# Nanobody mutations against a DUF7683 domain-containing protein

Target, from an uncultured Campylobacterales bacterium: MIERYIDLFYKDDEKYNDLIVKQVKLPEVSTKELLEIFNTDDDDPDIIFVYKITVDQILEFKKHIDIDIDIDIDIDIYEYFLSCSSTE

Starting nanobody (both chains numbered sequentially): EVQLVESGGGLVQAGGSLRLSCAASGSIKSVLQTGWYRQAPGKQRVVVASINFRRMTNYSNSVKGRFTISRDNAKNTVYLQMNSLKPEDTAVYYCWLMTRRGDEYWGQGTQVTVSS

In silico complex, binder last:
Amino acid sequence: MIERYIDLFYKDDEKYNDLIVKQVKLPEVSTKELLEIFNTDDDDPDIIFVYKITVDQILEFKKHIDIDIDIDIDIDIYEYFLSCSSTE
Amino acid sequence: EVQLVESGGGLVQAGGSLRLSCAASGSIKSVLQTGWYRQAPGKQRVVVASINFRRMTNYSNSVKGRFTISRDNAKNTVYLQMNSLKPEDTAVYYCWLMTRRGDEYWGQGTQVTVSS
């Protein structure tokens, strides 16, 4: 089982020593749904890699899944990444 | 800025094992994704194995059950344990990593040759 996340990091990584600010677990979504929104590597058909993502992509994803997920949006403070982990 | 040095390649008989190492030089504060690609003669370079900062691993179907990727964060080193090697595994193996800033780094490659 693959769990999907949007990870928030502080943009100033030297000041904050690359500490993750918040991990937002996404609802169960298919790779097909993710491919409609995110620019992924052709070498990664199951979307296992970590991808830096934009606020526009986050907003489009929220609209696509029609689920209210709580993500703090501030491009001056945060960087956002799409990631995953295994439940096994 | 960051250099990757692969080691552990060589010539091995089919059924044998090799362990590849990829050591990153310089300071790497955040490595979000890393892995191994390989390129066989006359073929395109393809992903073999990957591991992310959450320790999620992925393997190509041709190596599942035989290869194991691991990562030593203290040494900034990625390993590929290759067991039950086959002639089809003959290739140049490249280490790859991506930092938090989105920069990608590649090693120069190490030759693995599996004889029958």
């Amino acid at each position: 089982m693959i769990e999907r996340y949007i990870d928030l990091f502080y943009k100033d990584d030297e000041k904050y020593n690359d500490l993750i600010v918040k991990q937002v677990k996404l609802p169960e979504v298919s790779t097909k749904e993710l491919l409609e929104i995110f620019n992924t590597d052709d070498d990664d058909p199951d979307i296992i890699f970590v991808y830096k993502i934009t606020v526009d992509q986050i907003l489009e994803f929220k609209k696509h899944i029609d689920i209210d997920i709580d993500i703090d949006i501030d491009i001056d403070i945060y960087e956002y990444f799409l990631s995953c982990s295994s439940t096994e | 800025e960051v250099q990757l040095v692969e080691s552990g390649g060589g010539l091995v008989q089919a059924g044998g094992s090799l362990r590849l190492s990829c050591a990153a030089s310089g300071s790497i504060k955040s490595v979000l994704q890393t892995g191994w690609y390989r390129q066989a003669p006359g073929k395109q370079r393809v992903v073999v194995a990957s591991i992310n900062f959450r320790r999620m691993t992925n393997y190509s179907n041709s190596v599942k059950g035989r290869f194991t990727i691991s990562r030593d964060n203290a040494k900034n080193t990625v390993y590929l344990q290759m067991n039950s090697l086959k002639p089809e595994d003959t290739a140049v193996y490249y280490c790859w990593l991506m930092t938090r800033r989105g920069d990608e780094y590649w090693g120069q490659g190490t030759q693995v040759t599996v004889s029958s």

All structures and binding effects described here are computed predictions, not measurements.

## K29R and M98F

CDR1's K29 grazes target E14 and D18, and CDR3's M98 packs against target V50. What do arginine and phenylalanine do there?

The variant scores above the starting design and becomes the running best. R29 hydrogen-bonds to target N17, while F98 reaches both V50 and F81. The ring may cover that hydrophobic patch more fully, though either mutation could be responsible.

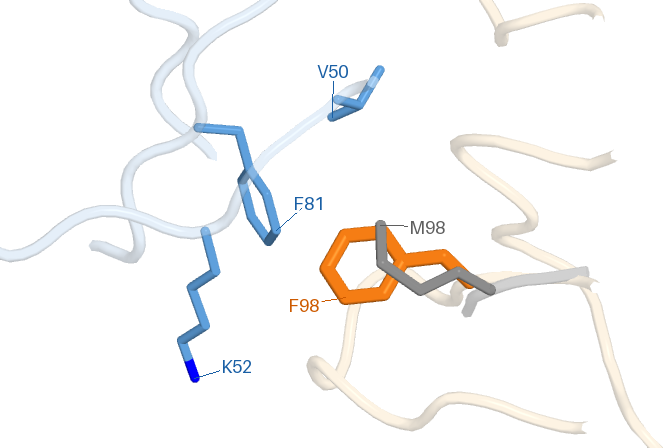
M98F beside target V50, K52 and F81, with the old side chain gray, the new one orange and target residues blue. The close-ups each come from a single predicted structure, whose polar contacts are dashed; a bond that most other predictions lack is treated as absent in the text.

## R54E and R101E

CDR2's R54 contacts target Y5, Q23, S83 and S85 and salt-bridges to D7. CDR3's R101 pairs with target D13 and E14. What follows from reversing both charges?

The variant is predicted to impair binding severely. No reliable pose emerges, probably because the glutamates repel the arginines' acidic partners.

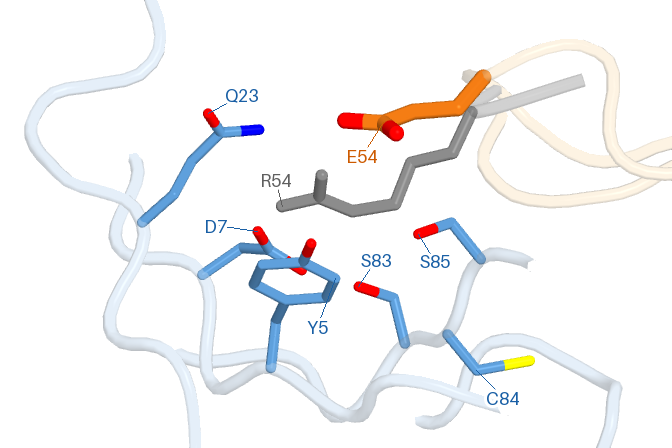
R54E, overlaid on the earlier pose, near target Y5, D7 and Q23.

## F53Q and N58V

In CDR2, F53 rests on target F9, V50 and S83, and N58 on target I48. How do glutamine and valine compare?

They are predicted to be very harmful, leaving the binding mode uncertain. Losing an aromatic ring against hydrophobic residues is a plausible cause, but V58 may contribute.

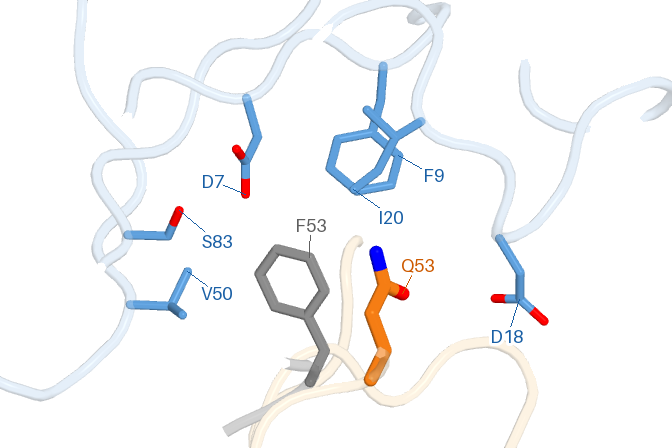
F53Q near target F9, V50 and S83.

## F53Y and R101G

What if F53, on target F9, V50 and S83, gains a hydroxyl while R101 gives up the side chain that pairs with target D13 and E14?

The pair is predicted to stabilize the complex greatly, and both join the running best. Y53 keeps F9 and V50 and hydrogen-bonds to target D7. G101's backbone bonds to target K52 and E79, and binder R29 now pairs with D13 and E79. Glycine may let the loop settle closer, although the two mutations' effects cannot be separated.

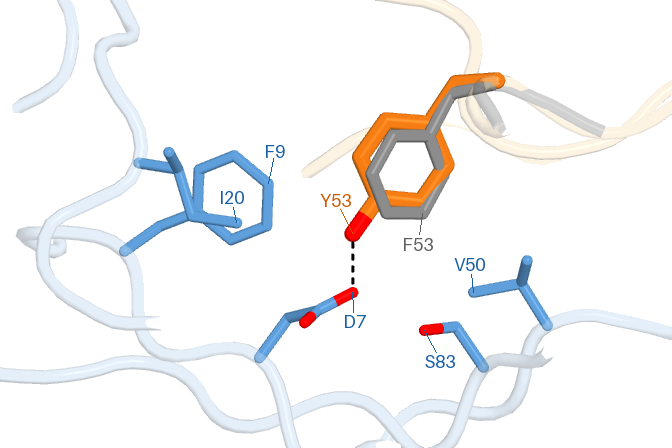
F53Y beside target D7, F9 and V50.

## Q33F and G101S

CDR1's Q33 lies against target F49 and V50 and hydrogen-bonds to V50's backbone, while G101 bonds to target K52 and E79. How do phenylalanine and serine fare?

This variant scores far below the running best and has no dependable pose. Phenylalanine cannot make glutamine's side-chain bond, and serine may restrict the loop.

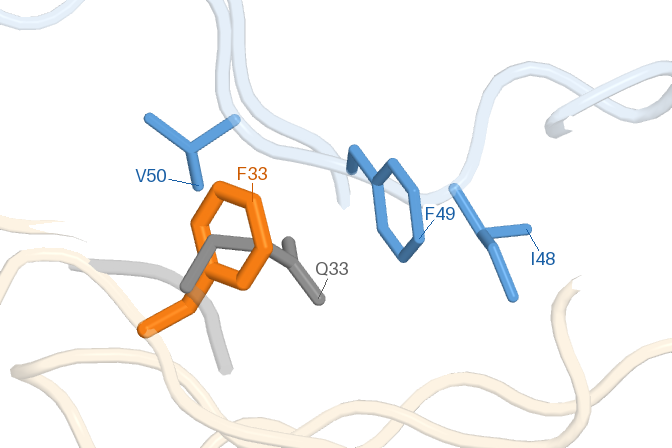
Q33F near target I48, F49 and V50.

## S50G and R100K

CDR2's S50 touches target F49. CDR3's R100 packs against target F9 and F81, bonds to Y10's backbone and pairs with D18 and E79. What do glycine and lysine change?

They are predicted to destabilize the complex markedly. G50 loses F49, and binder R29 loses its salt bridges. K100 keeps most of arginine's partners but trades D18 for D13, so positive charge alone may not suffice.

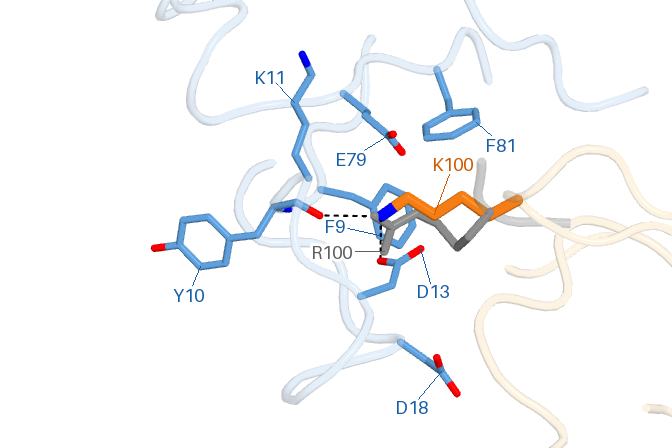
R100K among target F9, D13, D18, E79 and F81.

## R54Y and M56L

R54 pairs with target D7 and contacts Y5, Q23, S83 and S85. CDR2's M56 lies across target I2, I48 and C84 through S86. What happens with tyrosine and leucine?

The combination is predicted to be helpful, and both enter the running best. Y54 packs against Y5, D7 and S85 and hydrogen-bonds to D7 and Q23, while L56 keeps all of methionine's partners except S85. A ring with a hydroxyl apparently can replace the salt bridge.

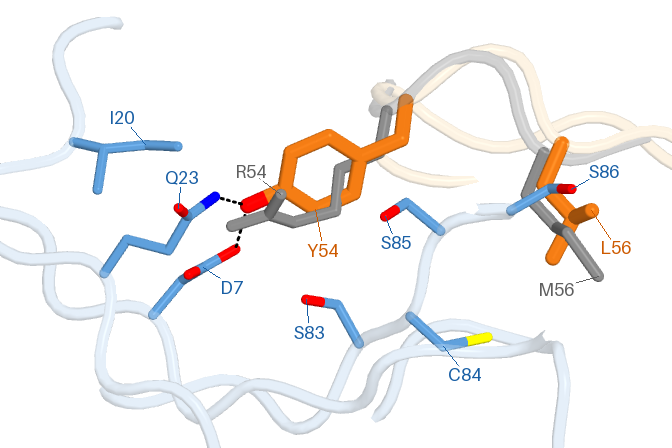
R54Y and M56L beside target D7, Q23 and S83 through S86.

## R29A and Y54H

R29 pairs with target E79, and Y54 contacts target Y5, D7, Q23 and S85. Where do alanine and histidine leave the design?

It scores far below the running best. H54 still bonds to D7 and Q23 but leaves Y5, and A29 touches target D18 with no salt bridge. Either loss could matter.

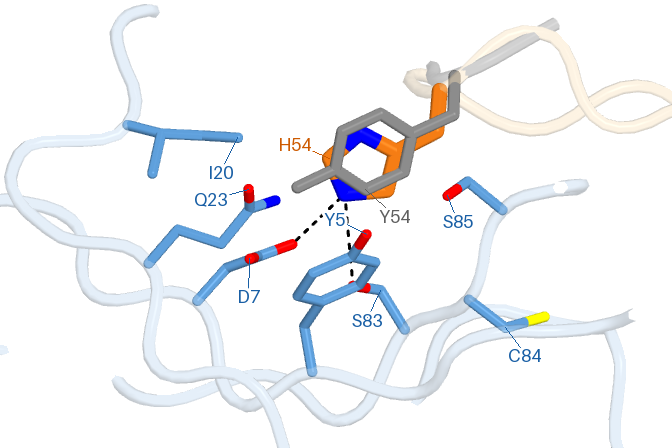
Y54H near target Y5, D7 and Q23.

## L56N and W96R

L56 covers target I2, I48, C84 and S86, and CDR3's W96 rests on target F49. What is the effect of making both polar?

The changes are predicted to be very harmful. The nanobody shifts, with N56 touching only target S85 and R96 pairing with target D41. That salt bridge apparently cannot repay the lost hydrophobic packing.

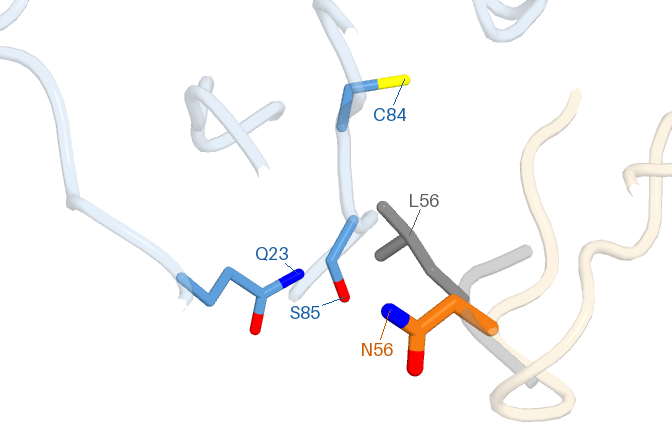
L56N near target C84 and S85, with the old binder overlaid on the new pose.

## R29K and L56P

How does the design respond to lysine for R29, the partner of target E79, and proline for L56, which covers target I2, I48, C84 and S86?

The pair is predicted to impair binding sharply. In a shifted pose, K29 finds no stable partner and P56 only brushes target S85 and S86. Proline probably lacks leucine's reach and may distort CDR2.

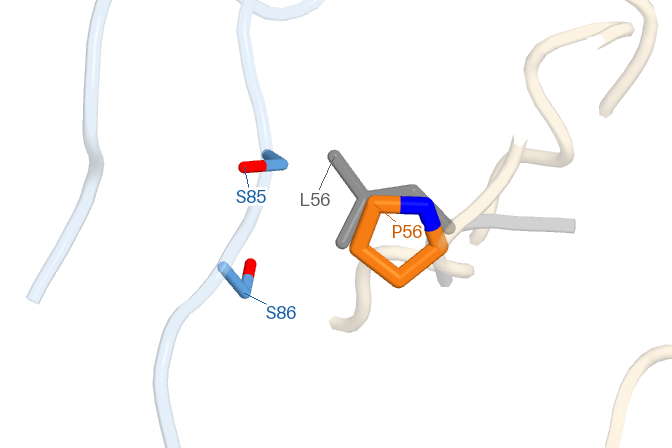
L56P near target S85 and S86, with the old binder overlaid on the new pose.

## Q33N and S50N

Q33 holds target F49 and V50, and binder S50 also touches F49. What does asparagine do at both positions?

The variant scores far below the running best. Both asparagines keep the old contacts, so these do not explain the drop. Elsewhere, binder Y53 loses target D7 and V50, and Y54 loses target Y5, suggesting that CDR2 is disturbed.

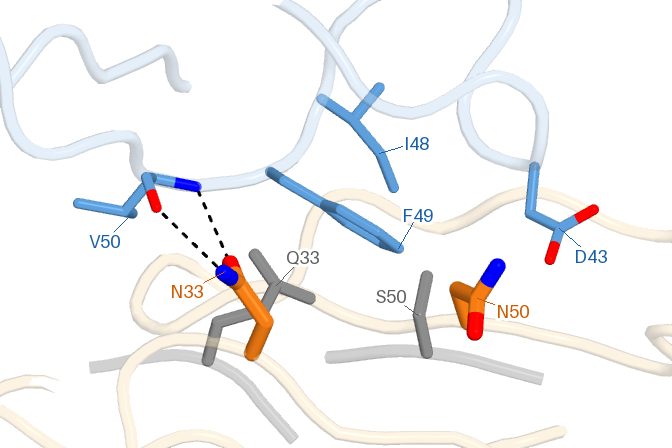
Q33N and S50N beside target F49 and V50.

## S50L and L56I

S50 meets target F49, and L56 spans target I2, I48, C84 and S86. How do leucine and isoleucine suit these sites?

Together they are predicted to destabilize the complex strongly. L50 adds I48, but I56 touches only target S85. Side-chain shape may matter at 56 as well as hydrophobicity.

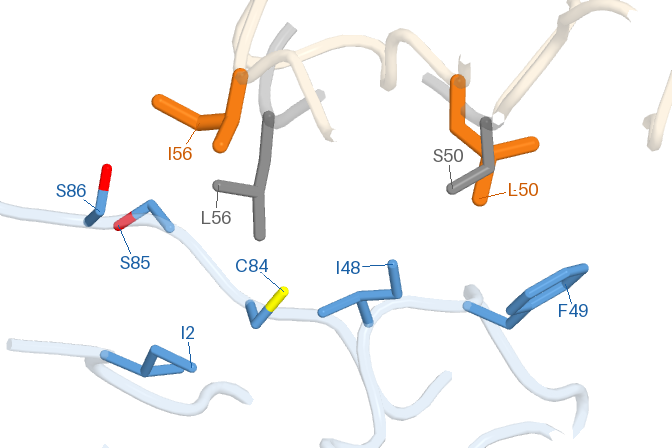
S50L and L56I near target I2, I48, F49 and C84.

## S50V and N52E

S50 sits against target F49, and CDR2's N52 hydrogen-bonds to the backbone of target C84. What do valine and glutamate bring?

They are predicted to be very harmful, and no trustworthy pose results. Glutamate is longer and lacks asparagine's side-chain donor, which may break the backbone bond; valine's share is unknown.

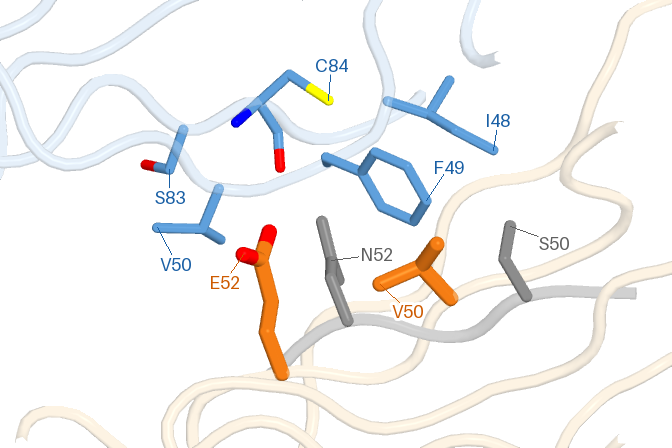
S50V and N52E near target F49, S83 and C84.

## N58V and G101L

N58 touches target I48, and G101's backbone bonds to target K52 and E79. What happens when both become hydrophobic?

The variant falls far below the running best, with its placement unresolved. Leucine may obstruct the loop's close approach, but V58 also appeared in an earlier unresolved complex, so either could be the cause.

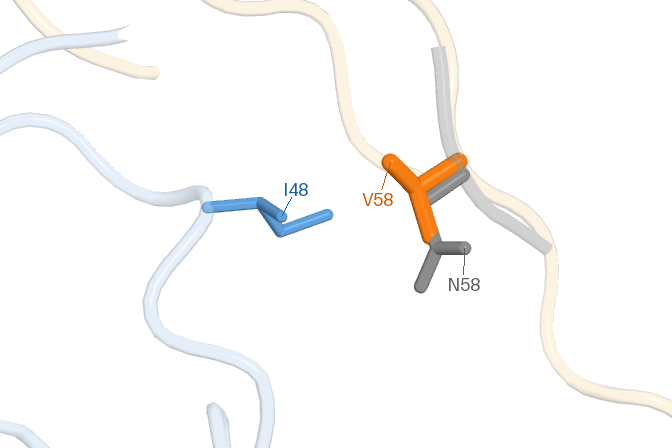
N58V, overlaid on the earlier pose, beside target I48.

## Q33I and G102E

Q33 packs against target F49 and V50 and bonds to V50's backbone. CDR3's G102 skims target K52 and F81. How do isoleucine and glutamate perform?

They are predicted to impair binding heavily. E102 gains a salt bridge to K52, but I33 keeps only the packing, and binder Y53 loses target D7 and V50. The lost bonds may outweigh the new one.

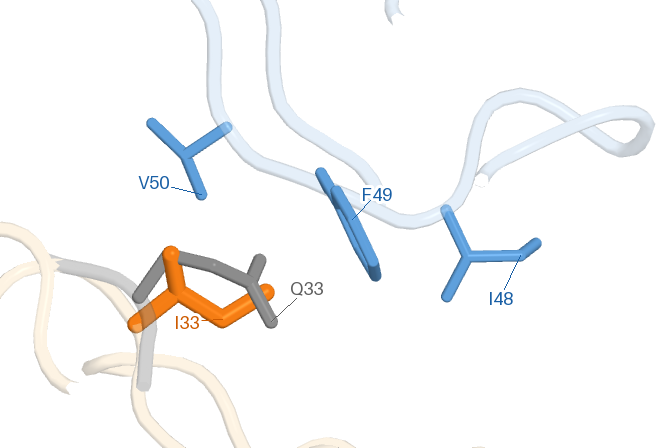
Q33I beside target F49 and V50.

## Y54I and R100A

Y54 engages target Y5, D7, Q23 and S85, while R100 engages target F9, Y10, E79 and F81. What comes of isoleucine and alanine?

The result scores far below the running best. I54 retains only S85, and A100 makes just glancing contacts. Both sites probably need side chains that combine packing with polar bonds.

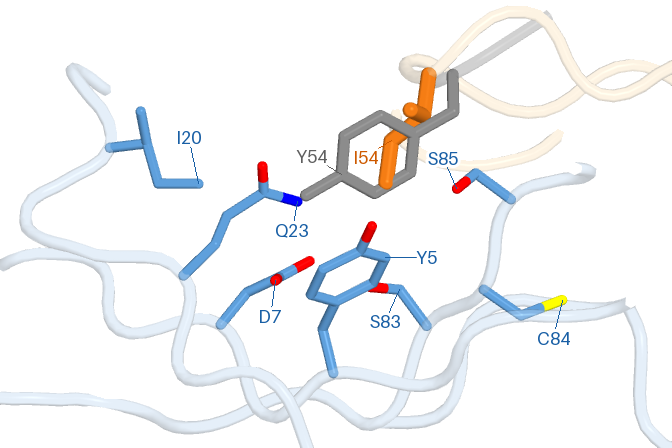
Y54I near target Y5, D7, Q23 and S85.

## Y53I and G102Q

Y53 bonds to target D7 and S83 and rests on V50, while G102 lightly touches target K52 and F81. What do isoleucine and glutamine offer?

The pair is predicted to destabilize the complex substantially. Q102 packs against K52 and bonds to target E79, but I53 has no lasting contact. Losing the tyrosine is the likelier cause.

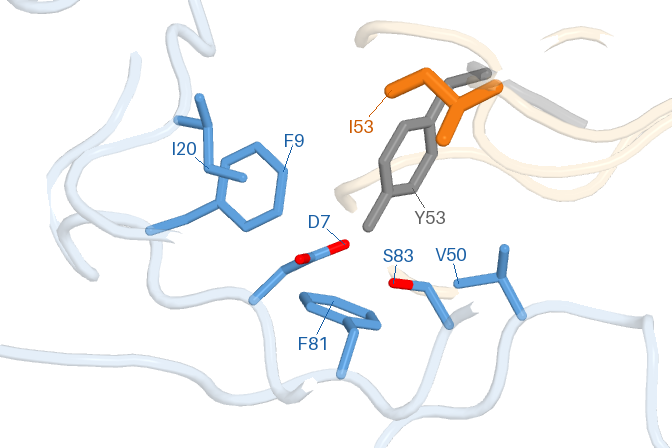
Y53I near target D7, V50 and S83.

## S50Y and N58Y

S50 touches target F49, and N58 touches target I48. What do tyrosines do at both?

They are predicted to be harmless, scoring about level with the running best, which stays unchanged. Y50 packs against I48 and F49 and bonds to I48's backbone, and Y58 keeps I48. Lost packing elsewhere, including binder L56 on target I2, may cancel the gains.

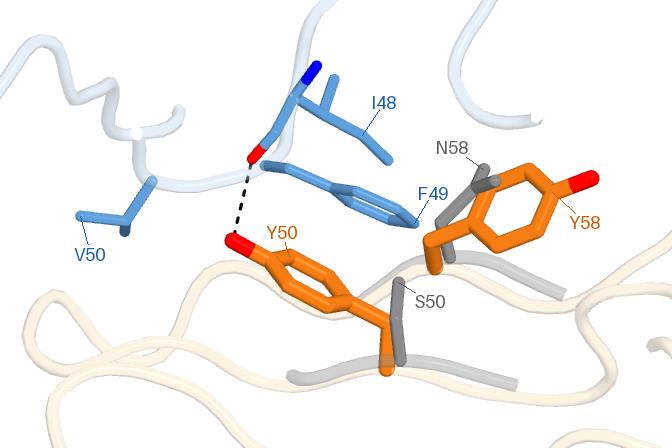
S50Y and N58Y beside target I48 and F49.

## L32M and Y54Q

CDR1's L32 packs against target V50 and F81, and Y54 contacts target Y5, D7, Q23 and S85. How do methionine and glutamine compare?

The variant scores below the running best. M32 adds target F9, but Q54 keeps only the Q23 bond, so the missing tyrosine probably accounts for the decline.

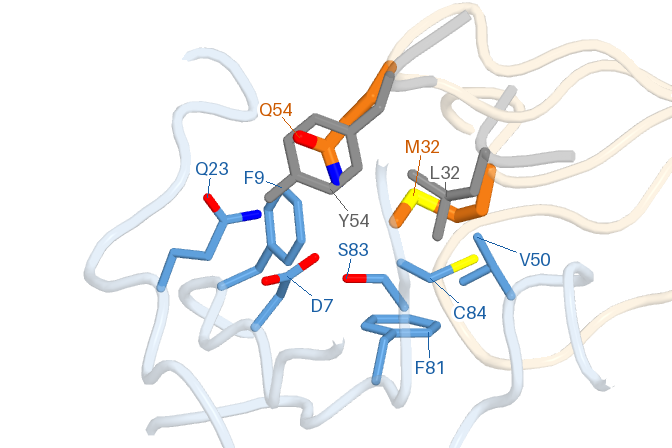
L32M and Y54Q near target D7, F9, Q23, V50 and F81.

## The final design

The overall best carries K29R, F53Y, R54Y, M56L, M98F and R101G. It scores far above the starting design, with a confidently predicted interface.

Final sequence: EVQLVESGGGLVQAGGSLRLSCAASGSIRSVLQTGWYRQAPGKQRVVVASINYYRLTNYSNSVKGRFTISRDNAKNTVYLQMNSLKPEDTAVYYCWLFTRGGDEYWGQGTQVTVSS

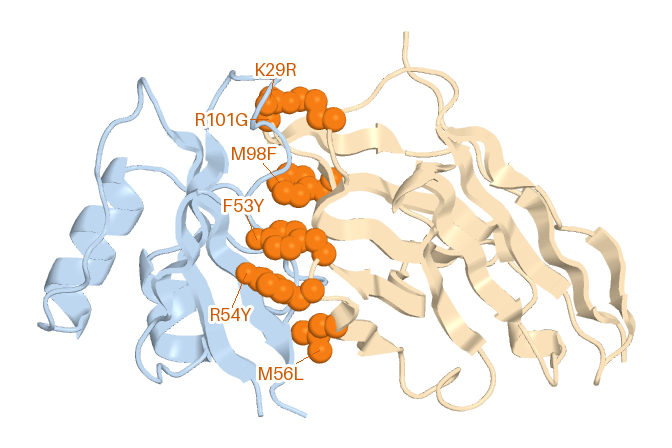
The final complex, with the target pale blue, the binder pale orange and mutated side chains as orange spheres.

## What this target wants

The predictions favor hydrophobic cover for target F49, V50 and F81, supplied by binder L32, W96 and F98. They also favor polar groups that meet the target's backbone: binder Q33 at V50 and N52 at C84.

In CDR2, tyrosines at 53 and 54 combine packing with hydrogen bonds to target D7, and leucine at 56 covers target I2, I48 and C84. Around target E79, the favored binder residues are arginines at 29 and 100 and glycine at 101.

Because every mutation came paired, the cautions are inferences. Avoid acidic residues facing the target's acidic patches, nonaromatic replacements at 53, and losing contact with target Y5 at 54. Asparagine, proline and isoleucine at 56 all accompany large predicted losses, as does replacing Q33. Positions 50 and 58 accept tyrosines together, without gain, and new contacts at 102 do not make up for losses elsewhere.